The binder covered a largely helical surface of a tetratricopeptide repeat protein from Kordiimonas, where nonpolar and aromatic patches lay among polar side chains and an exposed loop. All structures and binding outcomes here were computed, and none was measured.

Target sequence: MNRMYALIGIGLIGAGFTAAQADPTTYHLSQDRYIASGNAALEEGRLEDALTSFRKAVKKNITARERTVTLNSICAVENILGNAEAAVEACDAAIAADDGYWKAYVNRGNARAALGNHEGAIEDYCRANDISPSQVSGTFEARCNAQS

Starting binder, a 93-residue minibinder: MRLRDLSREERVDYVLRLVEKLYPPDDARRPGARPIRKRLLEAQAEALGDATPEEVEEALEEALSRHRDDPEARFALLQNLGFLVEERRRARR

Modelled complex:
Amino acid sequence: MNRMYALIGIGLIGAGFTAAQADPTTYHLSQDRYIASGNAALEEGRLEDALTSFRKAVKKNITARERTVTLNSICAVENILGNAEAAVEACDAAIAADDGYWKAYVNRGNARAALGNHEGAIEDYCRANDISPSQVSGTFEARCNAQS
Amino acid sequence: MRLRDLSREERVDYVLRLVEKLYPPDDARRPGARPIRKRLLEAQAEALGDATPEEVEEALEEALSRHRDDPEARFALLQNLGFLVEERRRARR
């Protein structure tokens, strides 16, 4: 039941929240009300409201995990809105916070492709594929495997 | 025929219908899913203009069929559909 709250949103913003985010000593969705508000807005498709809330959240003293996930959520929403440059900035910050968070590489790759940087997008998809295999399309996965 | 032969709105509606055919609309628990899919496809309308309907359908099947039980993956892969179409063309040459 608590895992339902950790998987808030439209499913693919941030390319999959994990059910294992629950703290075993406490049972929270999040301590930060702006993260909760942003996720609720996403579930309803209110993208600009979600961004406003997430931006407030990342300015507060939130956990490192919350920061990484929230920055990635900002990146994903900026991509949906067509703001690819802002998406790259947010994904850069998410990757700086956790360079093993494969979802941020997928989202940055999407943003880079939208900017016409196709080689940079391929690099990001391949990094995501190295971290978590089969999360990119088979054509991109095959290109990554041919490079090795 | 190329999708550019359709108006921009018709092009987006066409691809959205293909997505819904392959992955029927979500139940009531995800009321934002369809508007967000539409917004994603609107952002790609120009990139998809040179695609044929067959190219789009094949790319959708590649992008989404491996993730029938993973809607999160499906949205992420839908975001780069135009780039996937281009890359598929490159891989066949």

In the starting model, the binder's second helix lay against target Leu47 and Ile80. Its third helix met the target loop at Gly138, and its fourth ran across target Asn110, Tyr125 and Phe140. Each trial altered the incumbent, meaning the best design so far. Substituted residues always belong to the binder.

## Trial 1: Position 67

His67, a loop residue that grazed target Ser134, was changed to Val. In silico, the substitution sharply lowered affinity, and no reliable pose emerged. So slight a contact did not explain the loss, although branched valine may have suited the loop's shape poorly.

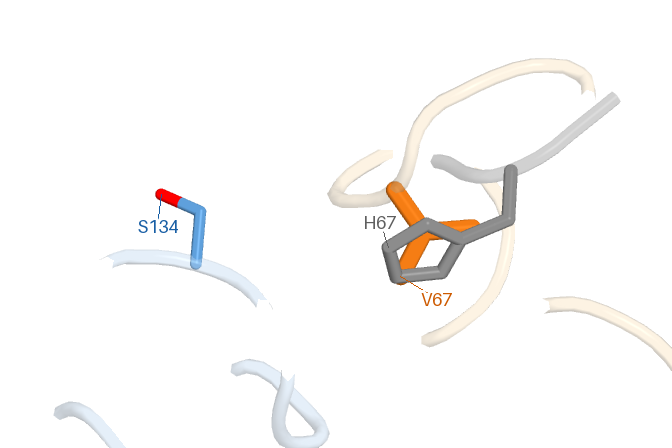
His67 to Val overlaid on the earlier pose near target Ser134, with the old side chain gray, the new one orange and target residues blue. Only one of the repeated predictions is pictured each time, with dashes for its possible hydrogen bonds; the text follows the consensus of the predictions, so the two can differ.

## Trial 2: Positions 67, 74, 75 and 80

His67 to Val was joined by Arg74 to Leu, Phe75 to Ile and Asn80 to Val in the fourth helix. Arg74 and Phe75 had no lasting target contact, while Asn80 hydrogen-bonded to target Asn110 and Tyr125. The variant was flagged as probably far looser than the incumbent. It could not be placed confidently, and Val67, already damaging alone, may have been sufficient cause.

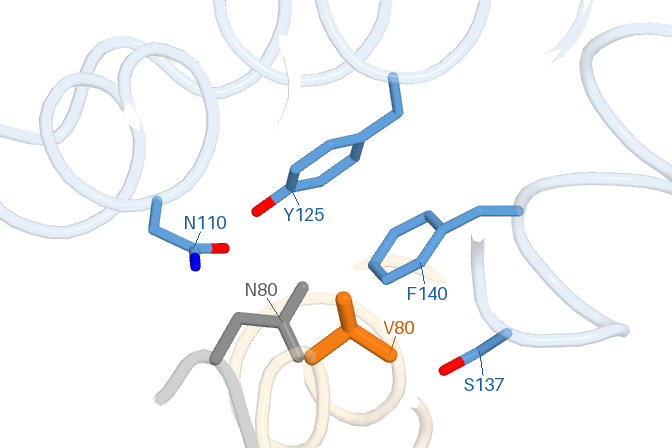
Asn80 to Val overlaid on the earlier pose, among target Asn110, Tyr125 and Phe140.

## Trial 3: Position 43

Ala43, in the second helix and without a regular target partner, became Arg. Against the incumbent, this likely lost heavily on binding. No dependable pose remained to show why, but a long, charged side chain may have crowded a space that accommodated alanine.

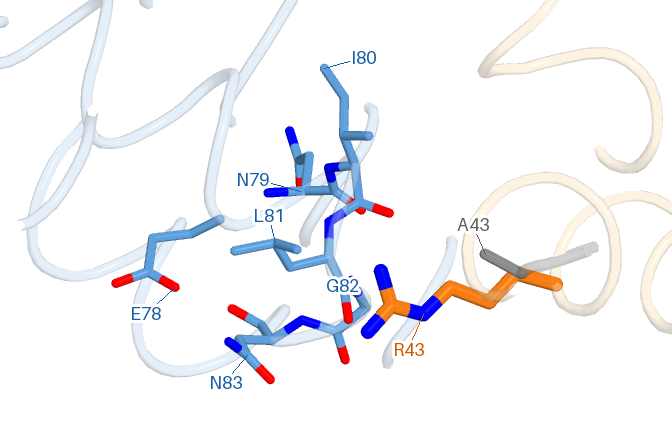
Ala43 to Arg overlaid on the earlier pose, beside target Asn79, Ile80 and Leu81.

## Trial 4: Position 40

Leu40, in the second helix, only brushed target Ile80 and was changed to Ile. With this substitution, binding was likely to be better. Ile40 rested firmly against target Ile80, although binder Gln79 lost its hydrogen bond to target Asn110. Branching closer to the backbone probably gave a closer nonpolar fit. This variant became the incumbent.

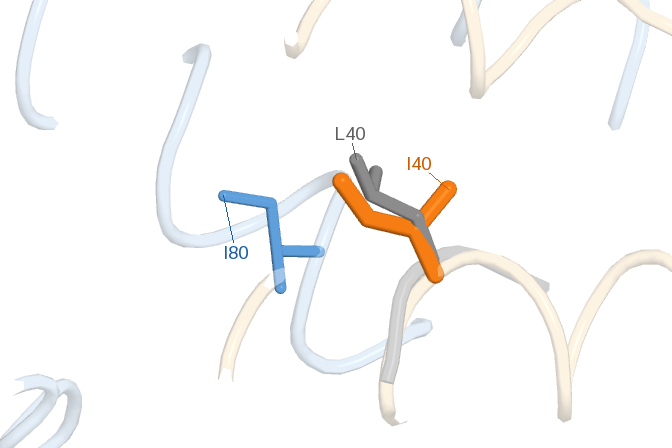
Leu40 to Ile beside target Ile80.

## Trial 5: Positions 62, 70, 80 and 83

The substitutions were Glu62 to Arg, Asp70 to Glu, Asn80 to Lys and Phe83 to Trp. Glu62 hydrogen-bonded to target Gly138 and Thr139, Asp70 had no steady partner, and Asn80 bonded to target Asn110 and Tyr125. Phe83 nestled among target residues including Ile122, Tyr125 and Phe140.

Swapped into the incumbent, the set severely impaired predicted binding and left the pose uncertain. Arginine cannot accept hydrogen bonds from backbone amides as a carboxylate can, and the larger residues at 80 and 83 may have crowded the interface. Neither explanation was isolated.

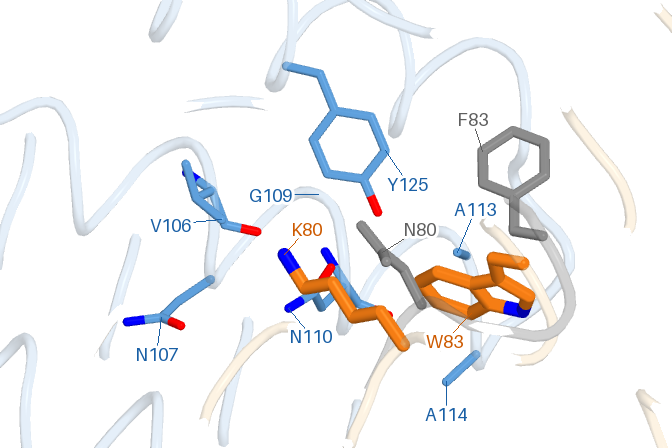
Phe83 to Trp and Asn80 to Lys overlaid on the earlier pose, near target Asn110, Ala113 and Tyr125.

## Trial 6: Position 88

Arg88, which lay against target Thr139 from the fourth helix, became Ala. The change seemed to hurt predicted binding badly, and no credible pose was found. Alanine was presumably too short to cover that threonine.

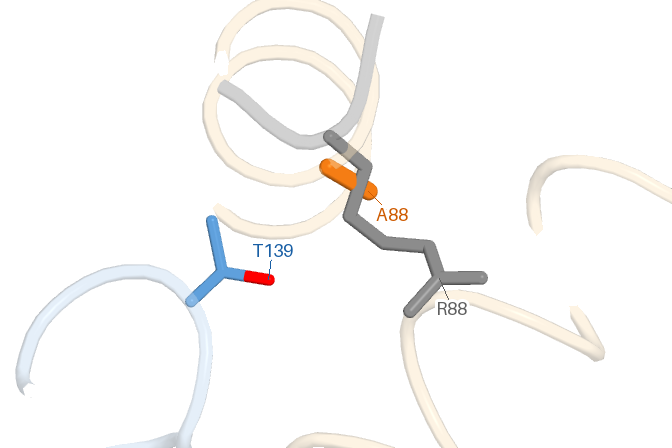
Arg88 to Ala overlaid on the earlier pose, beside target Thr139.

## Trial 7: Positions 30, 63, 67 and 80

This trial combined Arg30 to Glu, Ala63 to Met, His67 to Trp and Asn80 to Asp. Arg30 and Ala63 skimmed target Glu43 and Ser137, respectively. His67 now leaned on target Gln135, and Asn80 retained its hydrogen bonds.

In silico, affinity fell steeply, with no trustworthy pose. Repulsion between the new Glu30 and target Glu43, extra bulk near the target loop, or a partly buried charge at 80 could each have contributed.

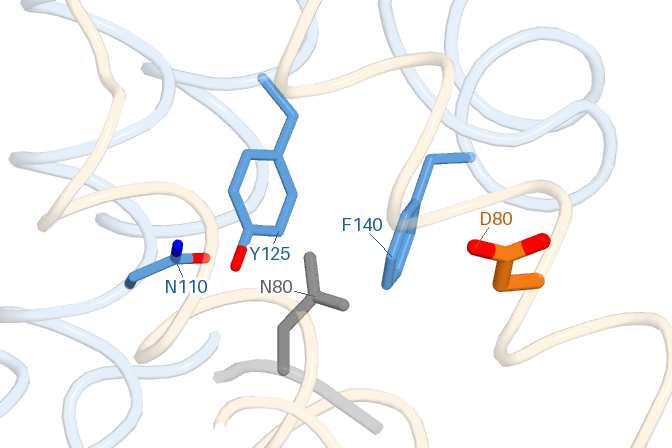
Asn80 to Asp overlaid on the earlier pose, among target Asn110, Tyr125 and Phe140.

## Trial 8: Position 62

Glu62, in the third helix, was shortened to Asp. It had hydrogen-bonded to the backbone of target Gly138 and Thr139 and to the threonine side chain. The variant was flagged as probably tighter than the incumbent.

Asp62 preserved those bonds, while binder Arg66 gained a hydrogen bond to target Ser134, and binder Ile36 and Phe75 reached target Ile8 and Leu7. The shorter acid plausibly held the same loop with less flexibility to lose. Asp62 was carried forward with Ile40.

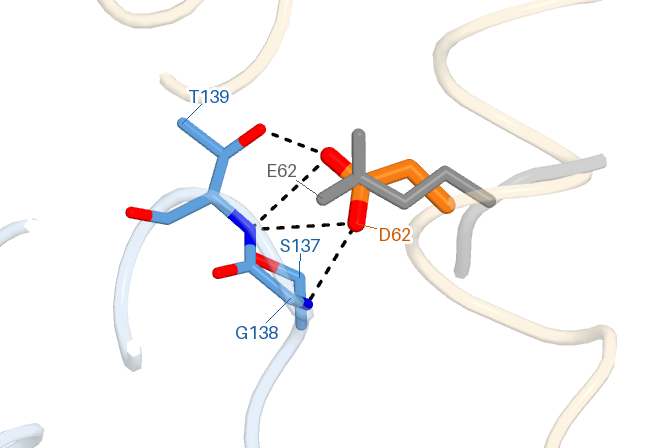
Glu62 to Asp beside target Ser137, Gly138 and Thr139.

## Trial 9: Positions 77, 80, 86 and 93

Leu77 to Met, Asn80 to Thr and Glu86 to Arg altered the fourth helix, and Arg93 to Gln altered the tail. Leu77 touched target Val136, Asn80 bonded to target Asn110 and Tyr125, Glu86 grazed target His118, and Arg93 had no stable contact. Against the incumbent, the combination likely won on binding.

The pose shifted. Met77 spanned target Val106, Val136 and Phe140, while Thr80 sat against target Tyr125 without the former hydrogen bonds. Arg86 and Gln93 had no steady partners. Elsewhere, binder Asp62 gained a bond to target Ser137, and Arg66 lost its side-chain bond to target Ser134. Flexible methionine may have filled the nonpolar patch better, but the credit belonged to the group, which was all carried forward.

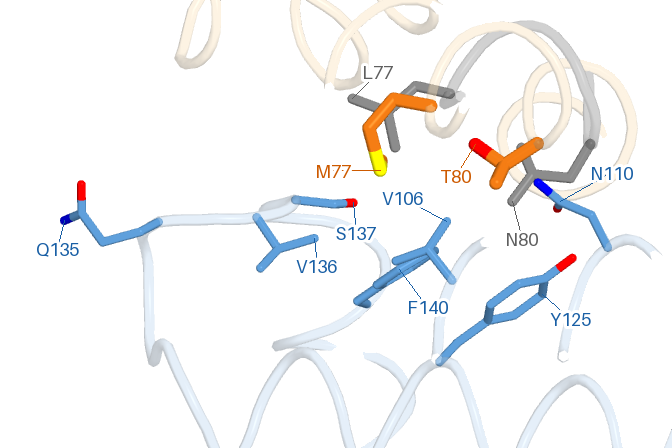
Leu77 to Met and Asn80 to Thr among target Val106, Tyr125, Val136 and Phe140.

## Trial 10: Positions 62, 79, 84 and 90

Asp62 to Glu accompanied Gln79 to Ile, Leu84 to Ile and Arg90 to Lys. Asp62 gripped the target loop, Gln79 touched target Asn110, Leu84 covered target Thr139 and Phe140, and Arg90 sat near the like-charged target Arg143. With these substitutions, binding was likely to be much poorer.

Glu62 barely reached the loop, and Ile84 lost target Phe140, while positions 79 and 90 kept their neighbors. The lost contacts offered a plausible cause, though glutamate had bonded to this loop in earlier designs.

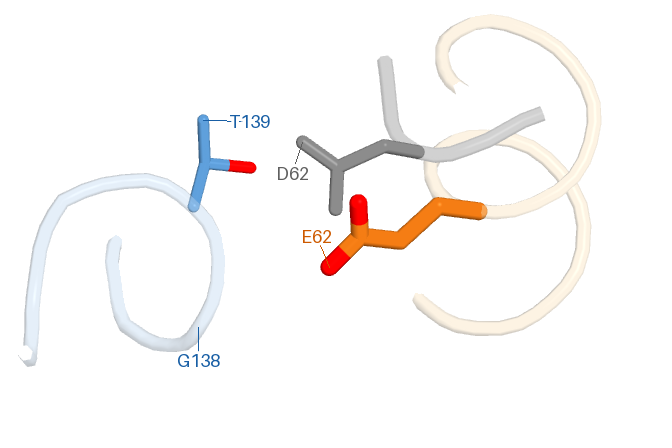
Asp62 to Glu near target Gly138 and Thr139, with the old binder laid onto the new pose.

## Trial 11: Positions 39, 67, 72 and 84

The substitutions were Arg39 to Glu, His67 to Val, Glu72 to Asp and Leu84 to Met. In the incumbent, Arg39 bonded to the backbone of target Ile80, and His67 to that of target Val136. Glu72 formed a salt bridge with target Lys103 and hydrogen bonds with target Asn72, Ser73 and Tyr101. Leu84 covered target Thr139 and Phe140.

Swapped in together, they greatly impaired predicted binding, and no pose was convincing. Glu39 and Val67 lacked side-chain hydrogen-bond donors, and the shorter Asp72 may have fallen short of its partners, but their separate effects were unknown.

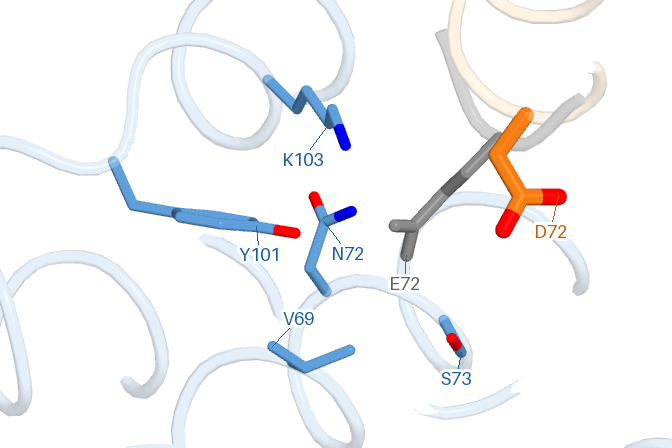
Glu72 to Asp overlaid on the earlier pose, near target Asn72, Ser73, Tyr101 and Lys103.

## Trial 12: Positions 33, 40, 72 and 73

This trial made Ala33 to Leu, Ile40 to Met, Glu72 to Ser and Ala73 to Leu. Ala33 brushed target Glu43, Ile40 met target Ile80, Glu72 held its polar network, and Ala73 lay against target Trp102. The changes seemed to hurt predicted binding greatly.

In a shifted pose, Met40 kept its partner, Leu33 had none, and Leu73 only skimmed target Trp102 and Gln135. Ser72 made just a backbone bond to target Tyr5. Losing the salt bridge and adding bulk beside the tryptophan were plausible causes.

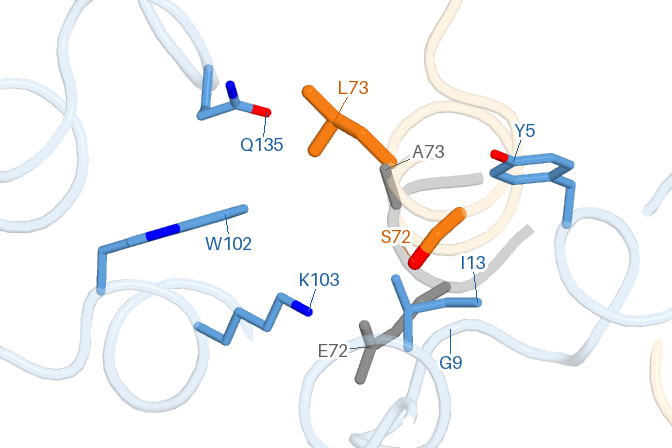
Glu72 to Ser and Ala73 to Leu near target Tyr5, Trp102 and Lys103, with the old binder laid onto the new pose.

## Trial 13: Positions 39, 62, 72 and 80

Arg39 to Gln, Asp62 to Glu and Glu72 to Gln altered residues bonded to target Ile80, the Gly138 loop and Lys103, respectively. Thr80, lying against target Tyr125, went to Ile. In silico, affinity dropped markedly.

The binder moved, leaving Gln39 with glancing contacts and Glu62 with no steady ones. Gln72 touched target Leu12 and hydrogen-bonded to target Lys103, but could not form a salt bridge. Binder Ile80 traded target Tyr125 for Asn110 and Phe140. Weakening several polar anchors together probably contributed.

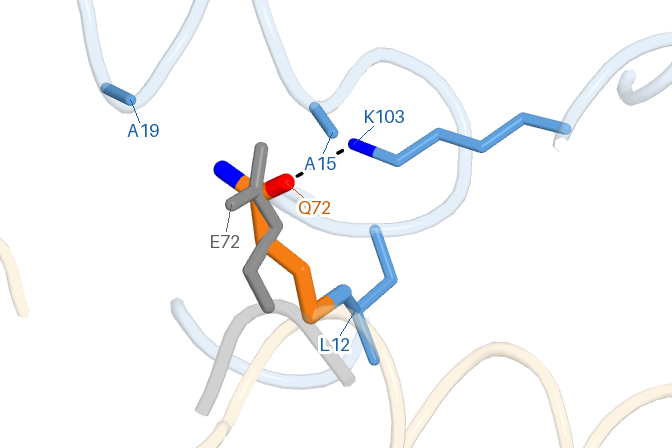
Glu72 to Gln near target Leu12 and Lys103, with the old binder laid onto the new pose.

## Trial 14: Position 29

Arg29, a loop residue in fleeting contact with target Glu43, became Gly. The variant was flagged as probably indistinguishable from the incumbent, which was retained. Gly29 had no lasting contact, suggesting that the arginine had contributed little.

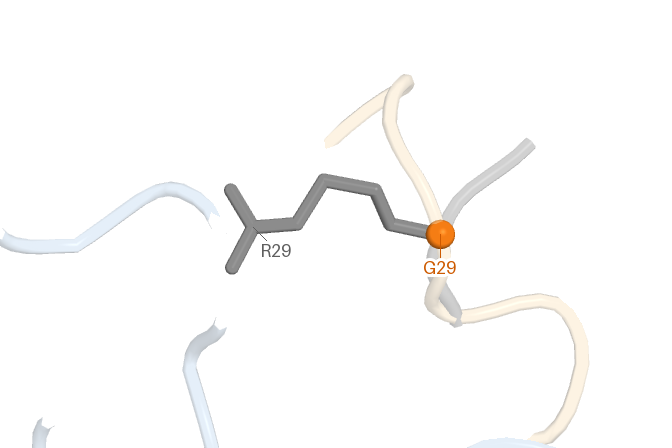
Arg29 to Gly, with no target residue close enough to be drawn.

## Trial 15: Positions 39, 77, 83 and 88

Arg39 to Glu came with Met77 to Gly, Phe83 to Thr and Arg88 to Ala. Arg39 bonded to target Ile80, Met77 and Phe83 covered the nonpolar surface around target Phe140, and Arg88 now hydrogen-bonded to target Thr139. Against the incumbent, the set likely lost by a wide margin, with no reliable pose. Ala88 had already been harmful alone, and the smaller residues at 77 and 83 presumably removed much of the packing.

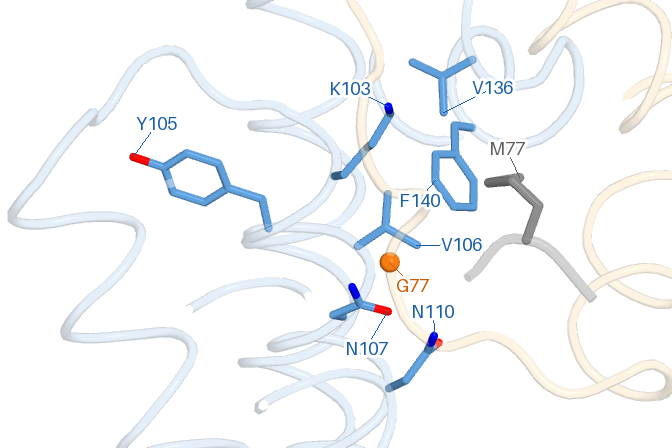
Met77 to Gly overlaid on the earlier pose, near target Val106, Val136 and Phe140.

## What the target wants

The best design came from trial 9 and carried Ile40, Asp62, Met77, Thr80, Arg86 and Gln93. Its interface was modelled confidently, and its predicted binding was far better than at the start.

Final binder: MRLRDLSREERVDYVLRLVEKLYPPDDARRPGARPIRKRILEAQAEALGDATPEEVEEALEDALSRHRDDPEARFAMLQTLGFLVRERRRARQ

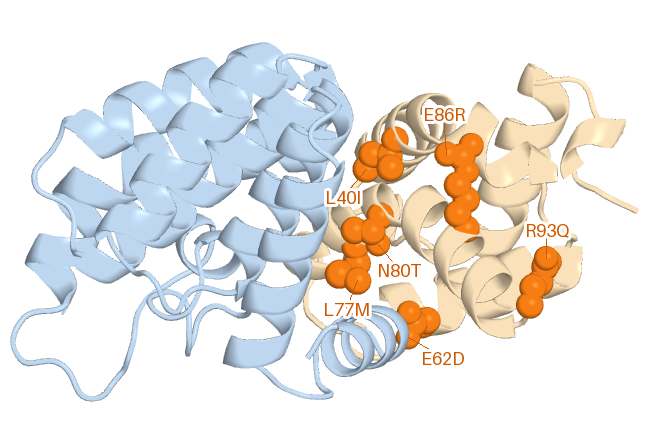
The final complex, with the target pale blue, the binder pale orange and side chains that differ from the start as orange spheres.

The predictions favored a nonpolar center surrounded by polar anchors. Binder Met77, Phe83 and Leu84 covered target Phe140 and its neighbors, with compact Thr80 against target Tyr125 and Ala73 against target Trp102. Farther away, branched Ile40 suited target Ile80.

Among the anchors, the predictions favored a short acid at binder position 62 for the target's Ser137 to Thr139 loop, and long Arg88 over target Thr139. The best model also paired binder Glu72 and Glu87 with target Lys103 and Arg143, and used binder Arg39 and His67 to bond to the target backbone.

Single substitutions argued against Val67, Arg43 and Ala88, whereas position 29 tolerated glycine. Losing the charges at 39 and 72, enlarging 73, or shrinking 77 and 83 also accompanied poorer predicted binding, but only in groups, so those warnings were less certain.